The target is a hemerythrin-like domain-containing protein from Sordariomycetes fungi. Its site is a largely helical surface that mixes aromatic and aliphatic side chains with several histidines and some charged residues.

Target sequence: MSDSAAEEPQAAATAAQPTGQAAPAQPELPPLTPAEFKIYNHMAEKMEYFHNYFRHEWTLLHDAATSGRRPRNMTLKQFLEAGLEFARHLTGHHNIEEVHVFPMLAERMPEFRGGRAELLRQHKEIHKGLDVFEAYLHSCLNRETELELGVLREKMDGWGAVLWTHLDQEVATLGAENMRRYWTKEEMGRMRM

The starting design is a 63-residue minibinder: MEEILSRLSERDRKILYSIIDTPGARWLLEIVFRDDPEFRRLYAKFPDDDDFEAFIEFLRRRR

Backbone model:
Amino acid sequence: MSDSAAEEPQAAATAAQPTGQAAPAQPELPPLTPAEFKIYNHMAEKMEYFHNYFRHEWTLLHDAATSGRRPRNMTLKQFLEAGLEFARHLTGHHNIEEVHVFPMLAERMPEFRGGRAELLRQHKEIHKGLDVFEAYLHSCLNRETELELGVLREKMDGWGAVLWTHLDQEVATLGAENMRRYWTKEEMGRMRM
Amino acid sequence: MEEILSRLSERDRKILYSIIDTPGARWLLEIVFRDDPEFRRLYAKFPDDDDFEAFIEFLRRRR
Repeated sequence: MSDSAAEEPQAAATAAQPTGQAAPAQPELPPLTPAEFKIYNHMAEKMEYFHNYFRHEWTLLHDAATSGRRPRNMTLKQFLEAGLEFARHLTGHHNIEEVHVFPMLAERMPEFRGGRAELLRQHKEIHKGLDVFEAYLHSCLNRETELELGVLREKMDGWGAVLWTHLDQEVATLGAENMRRYWTKEEMGRMRM
Repeated sequence: MEEILSRLSERDRKILYSIIDTPGARWLLEIVFRDDPEFRRLYAKFPDDDDFEAFIEFLRRRR
């Protein structure tokens, strides 16, 4: 089934609400041209690129945890290290966001302000789950316990729903229709990094 | 040490090396040094993604 632009890219962004209560409904804006959409959507597209990387890492680990079978091309040590690398990669990505990206966006966007911002709340919840996940993998790597894939699944499912919601909601919040409410095209071009 | 690395804060250096093996390394450097003329000159030596990966591998080996 292919992507249906009429049904899903805009509807999915709308259905997966941007986090934080957006400003009240504004006067209807003219539709974005494709060129304007590309300008206003570039941060959402960059985030989606990184988020697909994390979806792939999560899925490799979670498929093994669910099926009860480690990938055939990975030793136990390689599998445990892949889990710890996933945690390190996700943490580093969130650190870039919290140190450099979200503070810039927070200058105009209430969605990114303070400890009550939903995306920041989700980061905190994810990292609490990551701490438990990492501790388990370290205990397996240190031979303090044997890896049990059912236990690994439990250590992932406790925060997985929040992660997957977060991956969608951040992209929706950075979507072109929301960003155009706060930034001009020129300002969006200066953000491209 | 590379001139770029010496200009990173300790916090950003720790972040960089935590994700040096991912595209996030490029992203962090582009955010921090977007207006830095030395970074632009160094970056111009690696005009495409494959060349940038070689630059990142160079940094990885140096710390």

At the start, binder helix 2 lies along the target from R88 to H100, while helix 3 reaches target Y49, F50 and M193. All structures and binding effects described here are computed, and none has been measured. Each round makes changes to the baseline, the best design so far, and is judged against it.

Round 1 makes G24->D in helix 3, where the glycine only grazes target F50 and I96, and F52->Y in helix 5, away from the interface. The modelled interaction gets stronger, and both changes enter the baseline. D24 rests against target F50, H93 and I96 and hydrogen-bonds to H93, while Y52 stays out of contact. Filling a gap with a partner for the histidine probably helps, though neither change is tested alone.

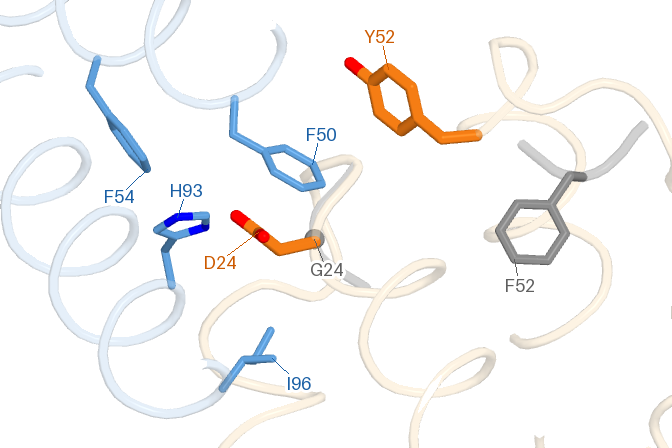
G24->D and F52->Y, with old side chains in gray, new ones in orange, and target F50, H93 and I96 in blue. These views use one predicted model apiece and draw its polar contacts as dashes; the text counts only contacts that most of the models share.

Round 2 combines P23->W, R34->E and F39->M. P23 in helix 3 lies against target Y49 and F50, loop residue R34 skims the target's C-terminal end, and F39 in helix 4 touches target M193. The result is a weaker modelled interaction. E34 forms a salt bridge with target R192, but W23 loses F50, and binder M39 and Y43 both leave M193. The lost packing may outweigh the new charge pair.

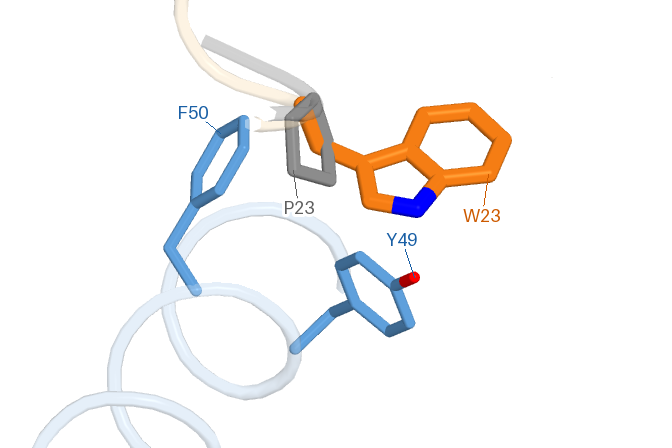
P23->W beside target Y49 and F50.

Round 3 tries I19->V, D24->N and Y43->K. I19 in helix 2 meets target H89 and G92, D24 bonds to target H93, and Y43 in helix 4 leans on target M193. The modelled interaction becomes far weaker. The binder shifts, V19 moves to target I96, K43 has no stable partner, and N24 lacks the bond to H93. Aspartate's charge may matter here, although the shift makes the causes hard to separate.

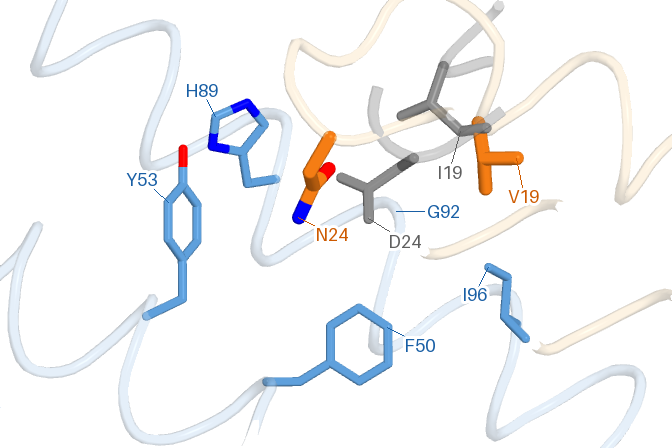
D24->N and I19->V near target F50, H89 and I96, with the old binder overlaid on the new pose.

Round 4 takes I19->V, at target H89 and G92, with E30->V and I31->L in helix 3. E30 pairs with target K46 and touches M193, and I31 contacts target H100. This time the modelled interaction strengthens, and all three changes are carried forward. V19 keeps G92, V30 keeps M193, and L31 spans target H100 and V101, while binder D49 now packs against K46. A better nonpolar fit is plausible, but no single change can be credited. Valine at 19 is evidently acceptable in this combination.

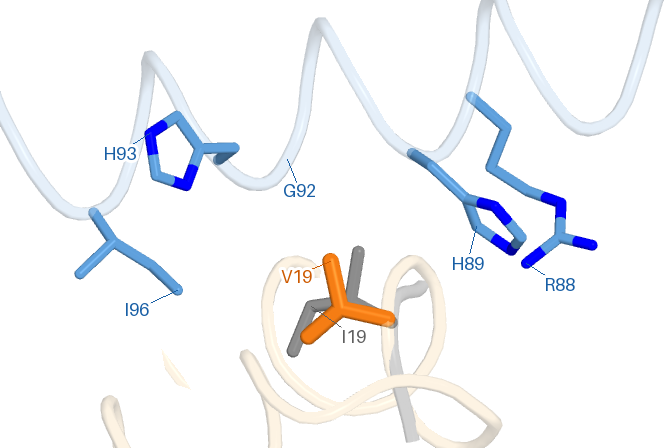
I19->V near target H89, G92 and I96.

In round 5, P23->G replaces the proline now resting on target Y49 and Y53, and D24->Y replaces the partner of target H93. A much weaker modelled interaction follows. G23 makes no lasting contact, and Y24 touches target F50, F54, H89 and H93 without the hydrogen bond. Aromatic contact apparently cannot make up for these losses, and flexible glycine may also loosen the start of helix 3.

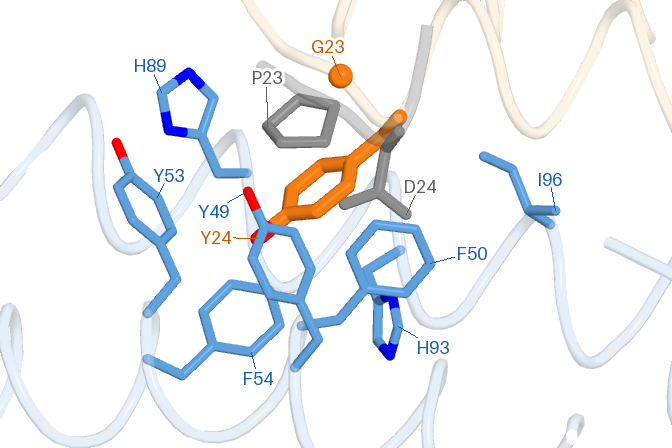
D24->Y and P23->G with target Y49, F50, Y53 and H93.

Round 6 makes W27->V and L31->A in helix 3. W27 sits among target M47, F50, H93, I96, E97, V101 and M193, and L31 covers target H100 and V101. The modelled interaction weakens. V27 reaches only F50 and M193, and A31 only H100, so the smaller side chains probably leave this largely nonpolar pocket underfilled.

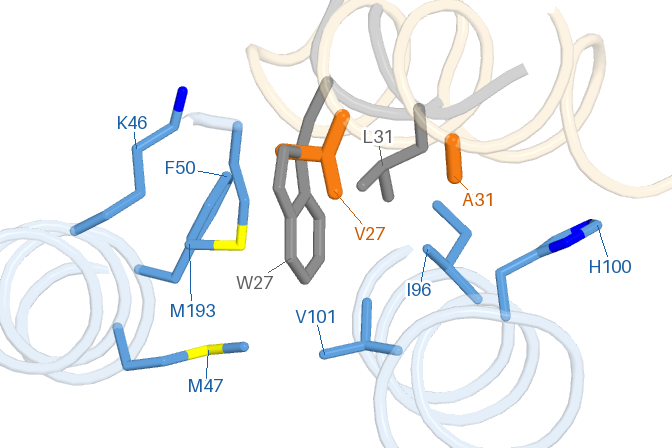
W27->V and L31->A with target F50, H100, V101 and M193.

Round 7 pairs D12->G in helix 2 with R26->F in helix 3. D12 hydrogen-bonds to target H100, and R26 lies near the like charge of target K46. The modelled interaction ends up far weaker. Neither new residue holds a contact, and binder R11 comes off target V99. Losing the histidine bond while putting glycine into a helix is the likelier cause, though F26 may contribute.

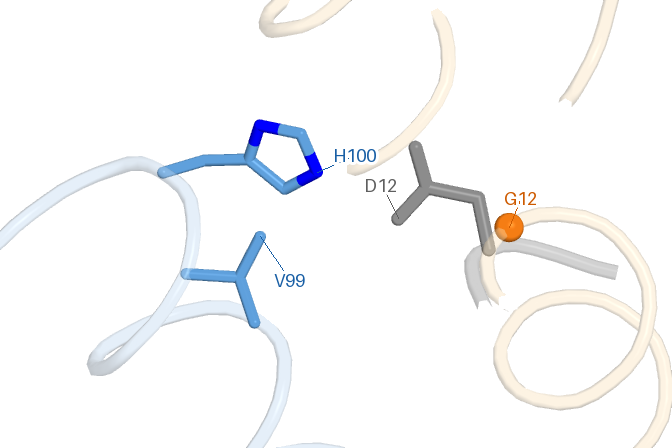
D12->G beside target V99 and H100.

The changes in round 8 are T22->Q, in the loop against target H89, and P23->L, against target Y49 and Y53. Together they make the modelled interaction much weaker. Q22 still touches H89 and L23 meets target Y49 and F50, but binder D21 loses its hydrogen bond to H89 and S18 its packing against target R88. The original pair may shape the turn that positions these neighbours.

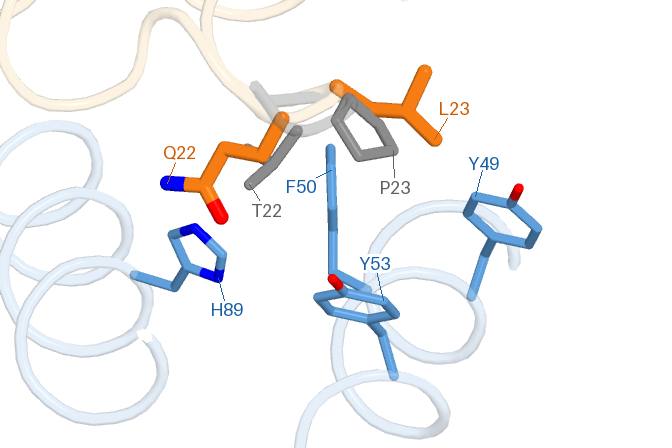
P23->L and T22->Q with target Y49, F50, Y53 and H89.

Round 9 brings I15->Y and V19->A in helix 2 and L28->A in helix 3. I15 contacts target N95 and I96, V19 covers target G92, and L28 also meets I96. The modelled interaction is far weaker, and the binder can no longer be placed reliably, so new contacts are unknown. Enlarging one side chain while trimming two may spoil the fit around I96.

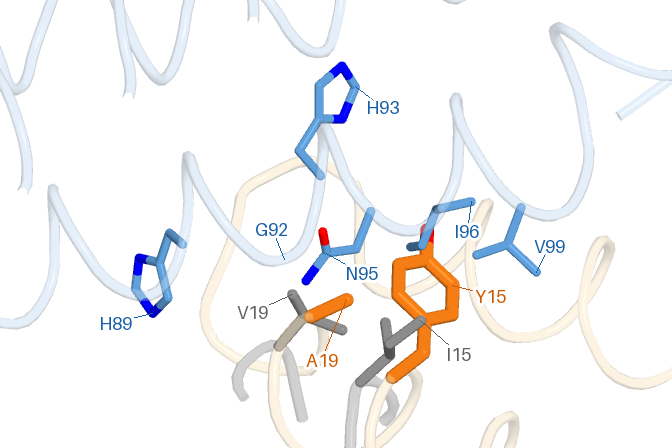
I15->Y and V19->A overlaid on the baseline pose, near target G92, N95 and I96.

Round 10 tests R11->I in helix 2, where arginine lies against target V99, and V30->Y, where valine touches target M193. Here the modelled interaction gets weaker. I11 loses V99, Y30 moves to target R192, and binder D49 and D50 let go of target Y49. Isoleucine may lack the reach needed at 11, and tyrosine may be too bulky to settle against M193.

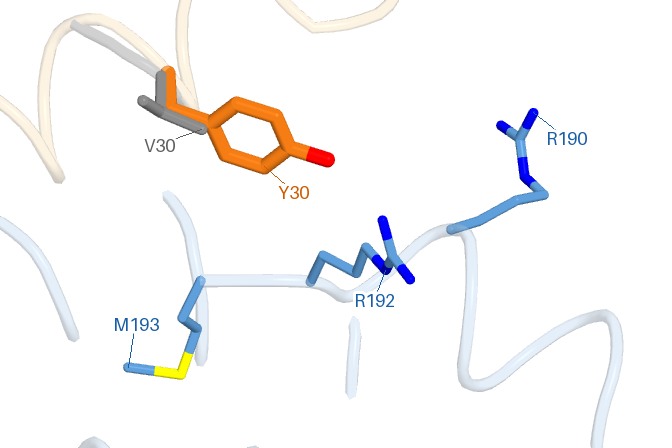
V30->Y near target R190, R192 and M193.

Round 11 makes V19->W at target G92, L28->M at target I96, and D49->I in a loop, where aspartate touches target Y49 and forms a salt bridge with K46. The modelled interaction weakens sharply, leaving no trustworthy pose. Target G92 lets a helix approach closely, so tryptophan may not fit there, and isoleucine cannot supply the salt bridge.

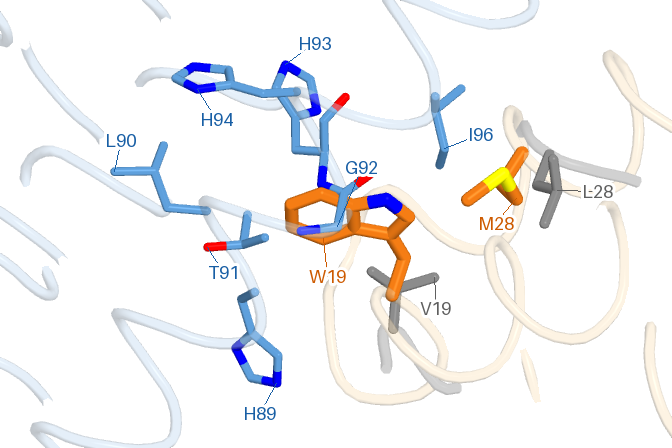
V19->W and L28->M overlaid on the baseline pose, near target G92, H93 and I96.

Round 12 joins S18->L in helix 2 with L28->Y. S18 touches target R88 and makes a backbone hydrogen bond to it, while L28 rests on target I96. The outcome is a far weaker modelled interaction. L18 keeps the bond and adds target G92, and Y28 adds a hydrogen bond to target H100, yet binder W27 loses target H93 and E97. The added bulk may unseat the tryptophan, costing more than the new contacts return.

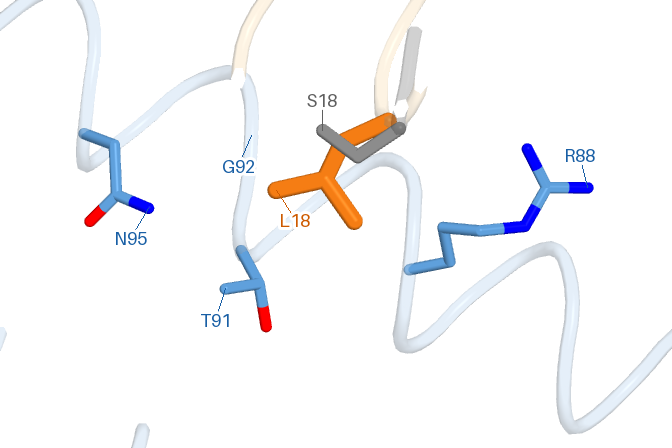
S18->L beside target R88 and G92.

Round 13 tries S18->A, next to target R88, and R26->N, near target K46. The modelled interaction comes out weaker. A18 preserves both kinds of contact with R88 and N26 has no partner, so the local contacts do not explain the result. Elsewhere, packing rearranges around target M193, which trades binder W27 for R34 and Y43.

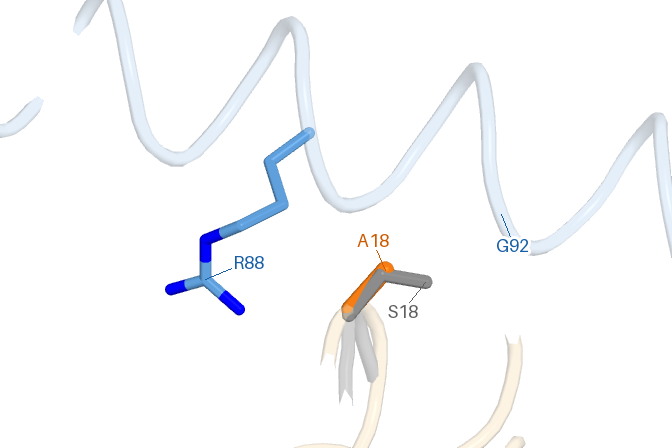
S18->A beside target R88 and G92.

In round 14, P23->I alters the residue against target Y49 and Y53, and Y52->M alters one outside the interface. This weakens the modelled interaction. I23 touches target Y49 and F50, M52 remains out of contact, and binder D49 loses its packing with target K46 and Y49. Every replacement of P23 so far accompanies a loss, suggesting that its rigid ring suits the helix start, though it is never changed alone.

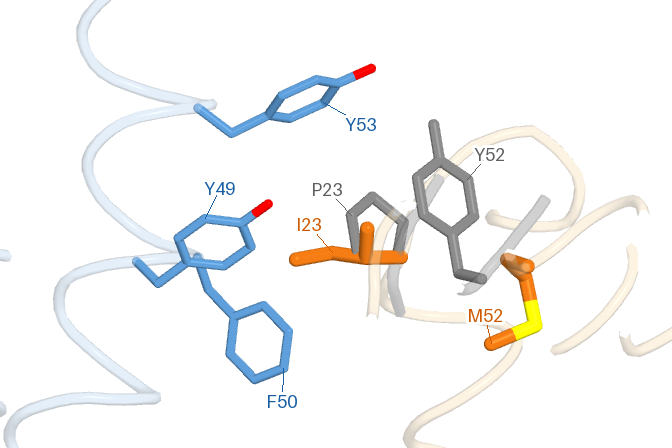
P23->I and Y52->M with target Y49, F50 and Y53.

Round 15 applies D24->L and D49->W to the aspartates that pair with target H93 and K46, respectively. The modelled interaction loses strength. L24 lies against target F50 and H93 but cannot hydrogen-bond through its side chain, and W49 finds no stable contact. These positions seem to benefit more from polar pairing than from hydrophobic bulk.

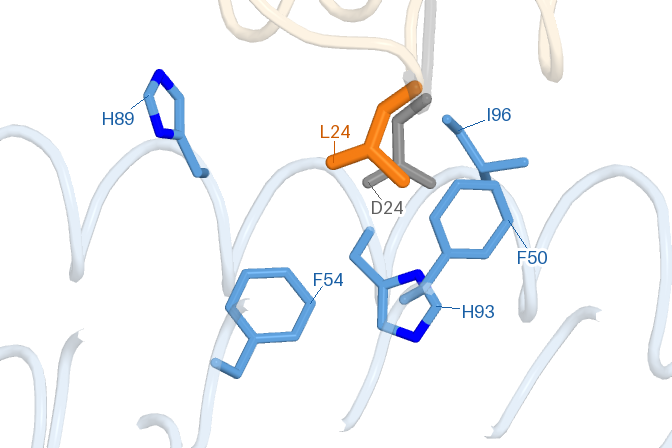
D24->L among target F50, H93 and I96.

Round 16 combines D24->Y, at target F50, H93 and I96, with L28->K, also at I96. The modelled interaction gets much weaker, and no dependable pose emerges. Tyrosine lacked the H93 bond in round 5, and lysine would probably add the cost of burying a charge against a nonpolar surface.

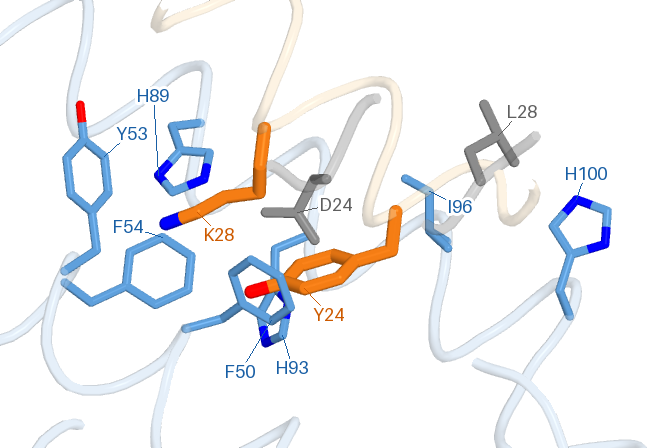
D24->Y and L28->K with target F50, H93, I96 and H100.

Round 17 makes R26->K, near the positive charge of target K46, and A54->E in helix 5, which is clear of the target. The modelled interaction grows stronger, and both changes join the baseline. Neither new residue holds a target contact, but the like-charge encounter disappears and binder D49 gains a backbone hydrogen bond to target Y49. Reduced repulsion may help, yet F26 and N26 also removed it in designs that fared worse. An indirect effect of E54 is possible too.

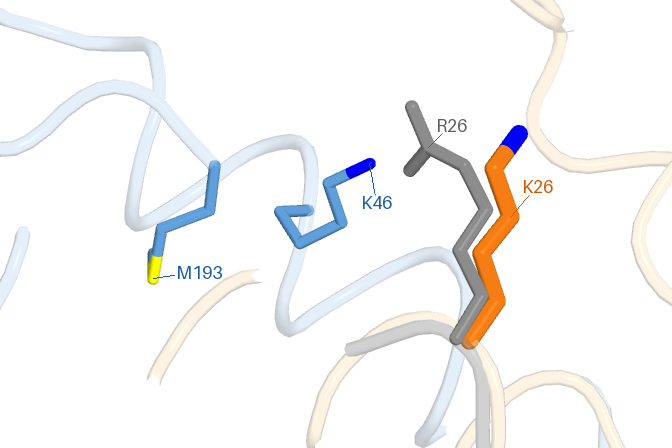
R26->K with target K46 and M193.

Round 18 tests R11->E, against target V99, and F46->Y, in a binder loop with no lasting target contact. The modelled interaction stays about the same, so the baseline is kept. E11 still touches V99 and Y46 remains free. Given the lost contact with isoleucine, reach may matter more than charge at position 11.

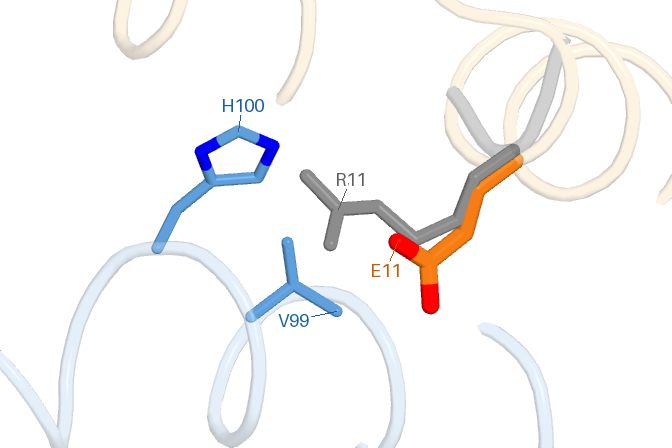
R11->E beside target V99 and H100.

The best design comes from round 17, with a modelled interaction far stronger than at the start. It carries I19->V, G24->D, R26->K, E30->V, I31->L, F52->Y and A54->E.

Final sequence: MEEILSRLSERDRKILYSVIDTPDAKWLLVLVFRDDPEFRRLYAKFPDDDDYEEFIEFLRRRR

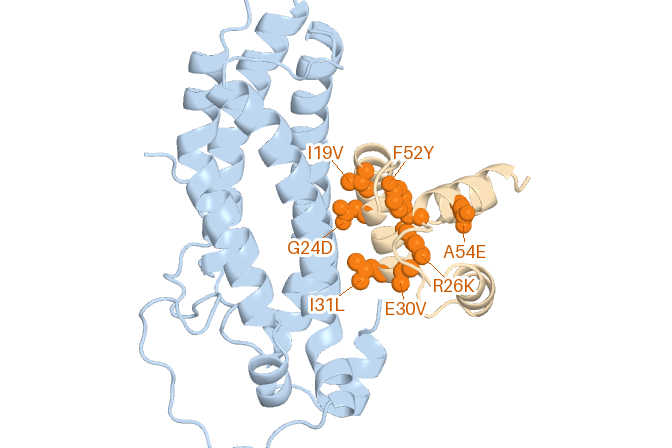
The final complex, with the target in pale blue, the binder in pale orange, and side chains that differ from the start as orange spheres.

The predictions favor a closely fitted nonpolar core, although grouped changes leave each position's role an inference. Binder W27 supplies a large aromatic ring for the pocket around target F50, I96 and V101. Aliphatic side chains complete the core, with I15 and L28 at target I96, compact V19 over target G92, and V30 and L31 toward target M193 and H100. T22 and P23 appear to set the turn into helix 3.

The favored polar contacts come mostly from binder aspartates: D24 to target H93, D12 to H100, D21 to R88 and H89, D49 to K46, and D50 to Y49. Serine suits position 18, lysine suits 26, and position 11 accepts a long side chain of either charge. The predictions argue against adding bulk at 18, 19 or 28, shrinking 27 and 31, placing a charge at 28, replacing P23, or giving up the aspartates at 12, 24 and 49.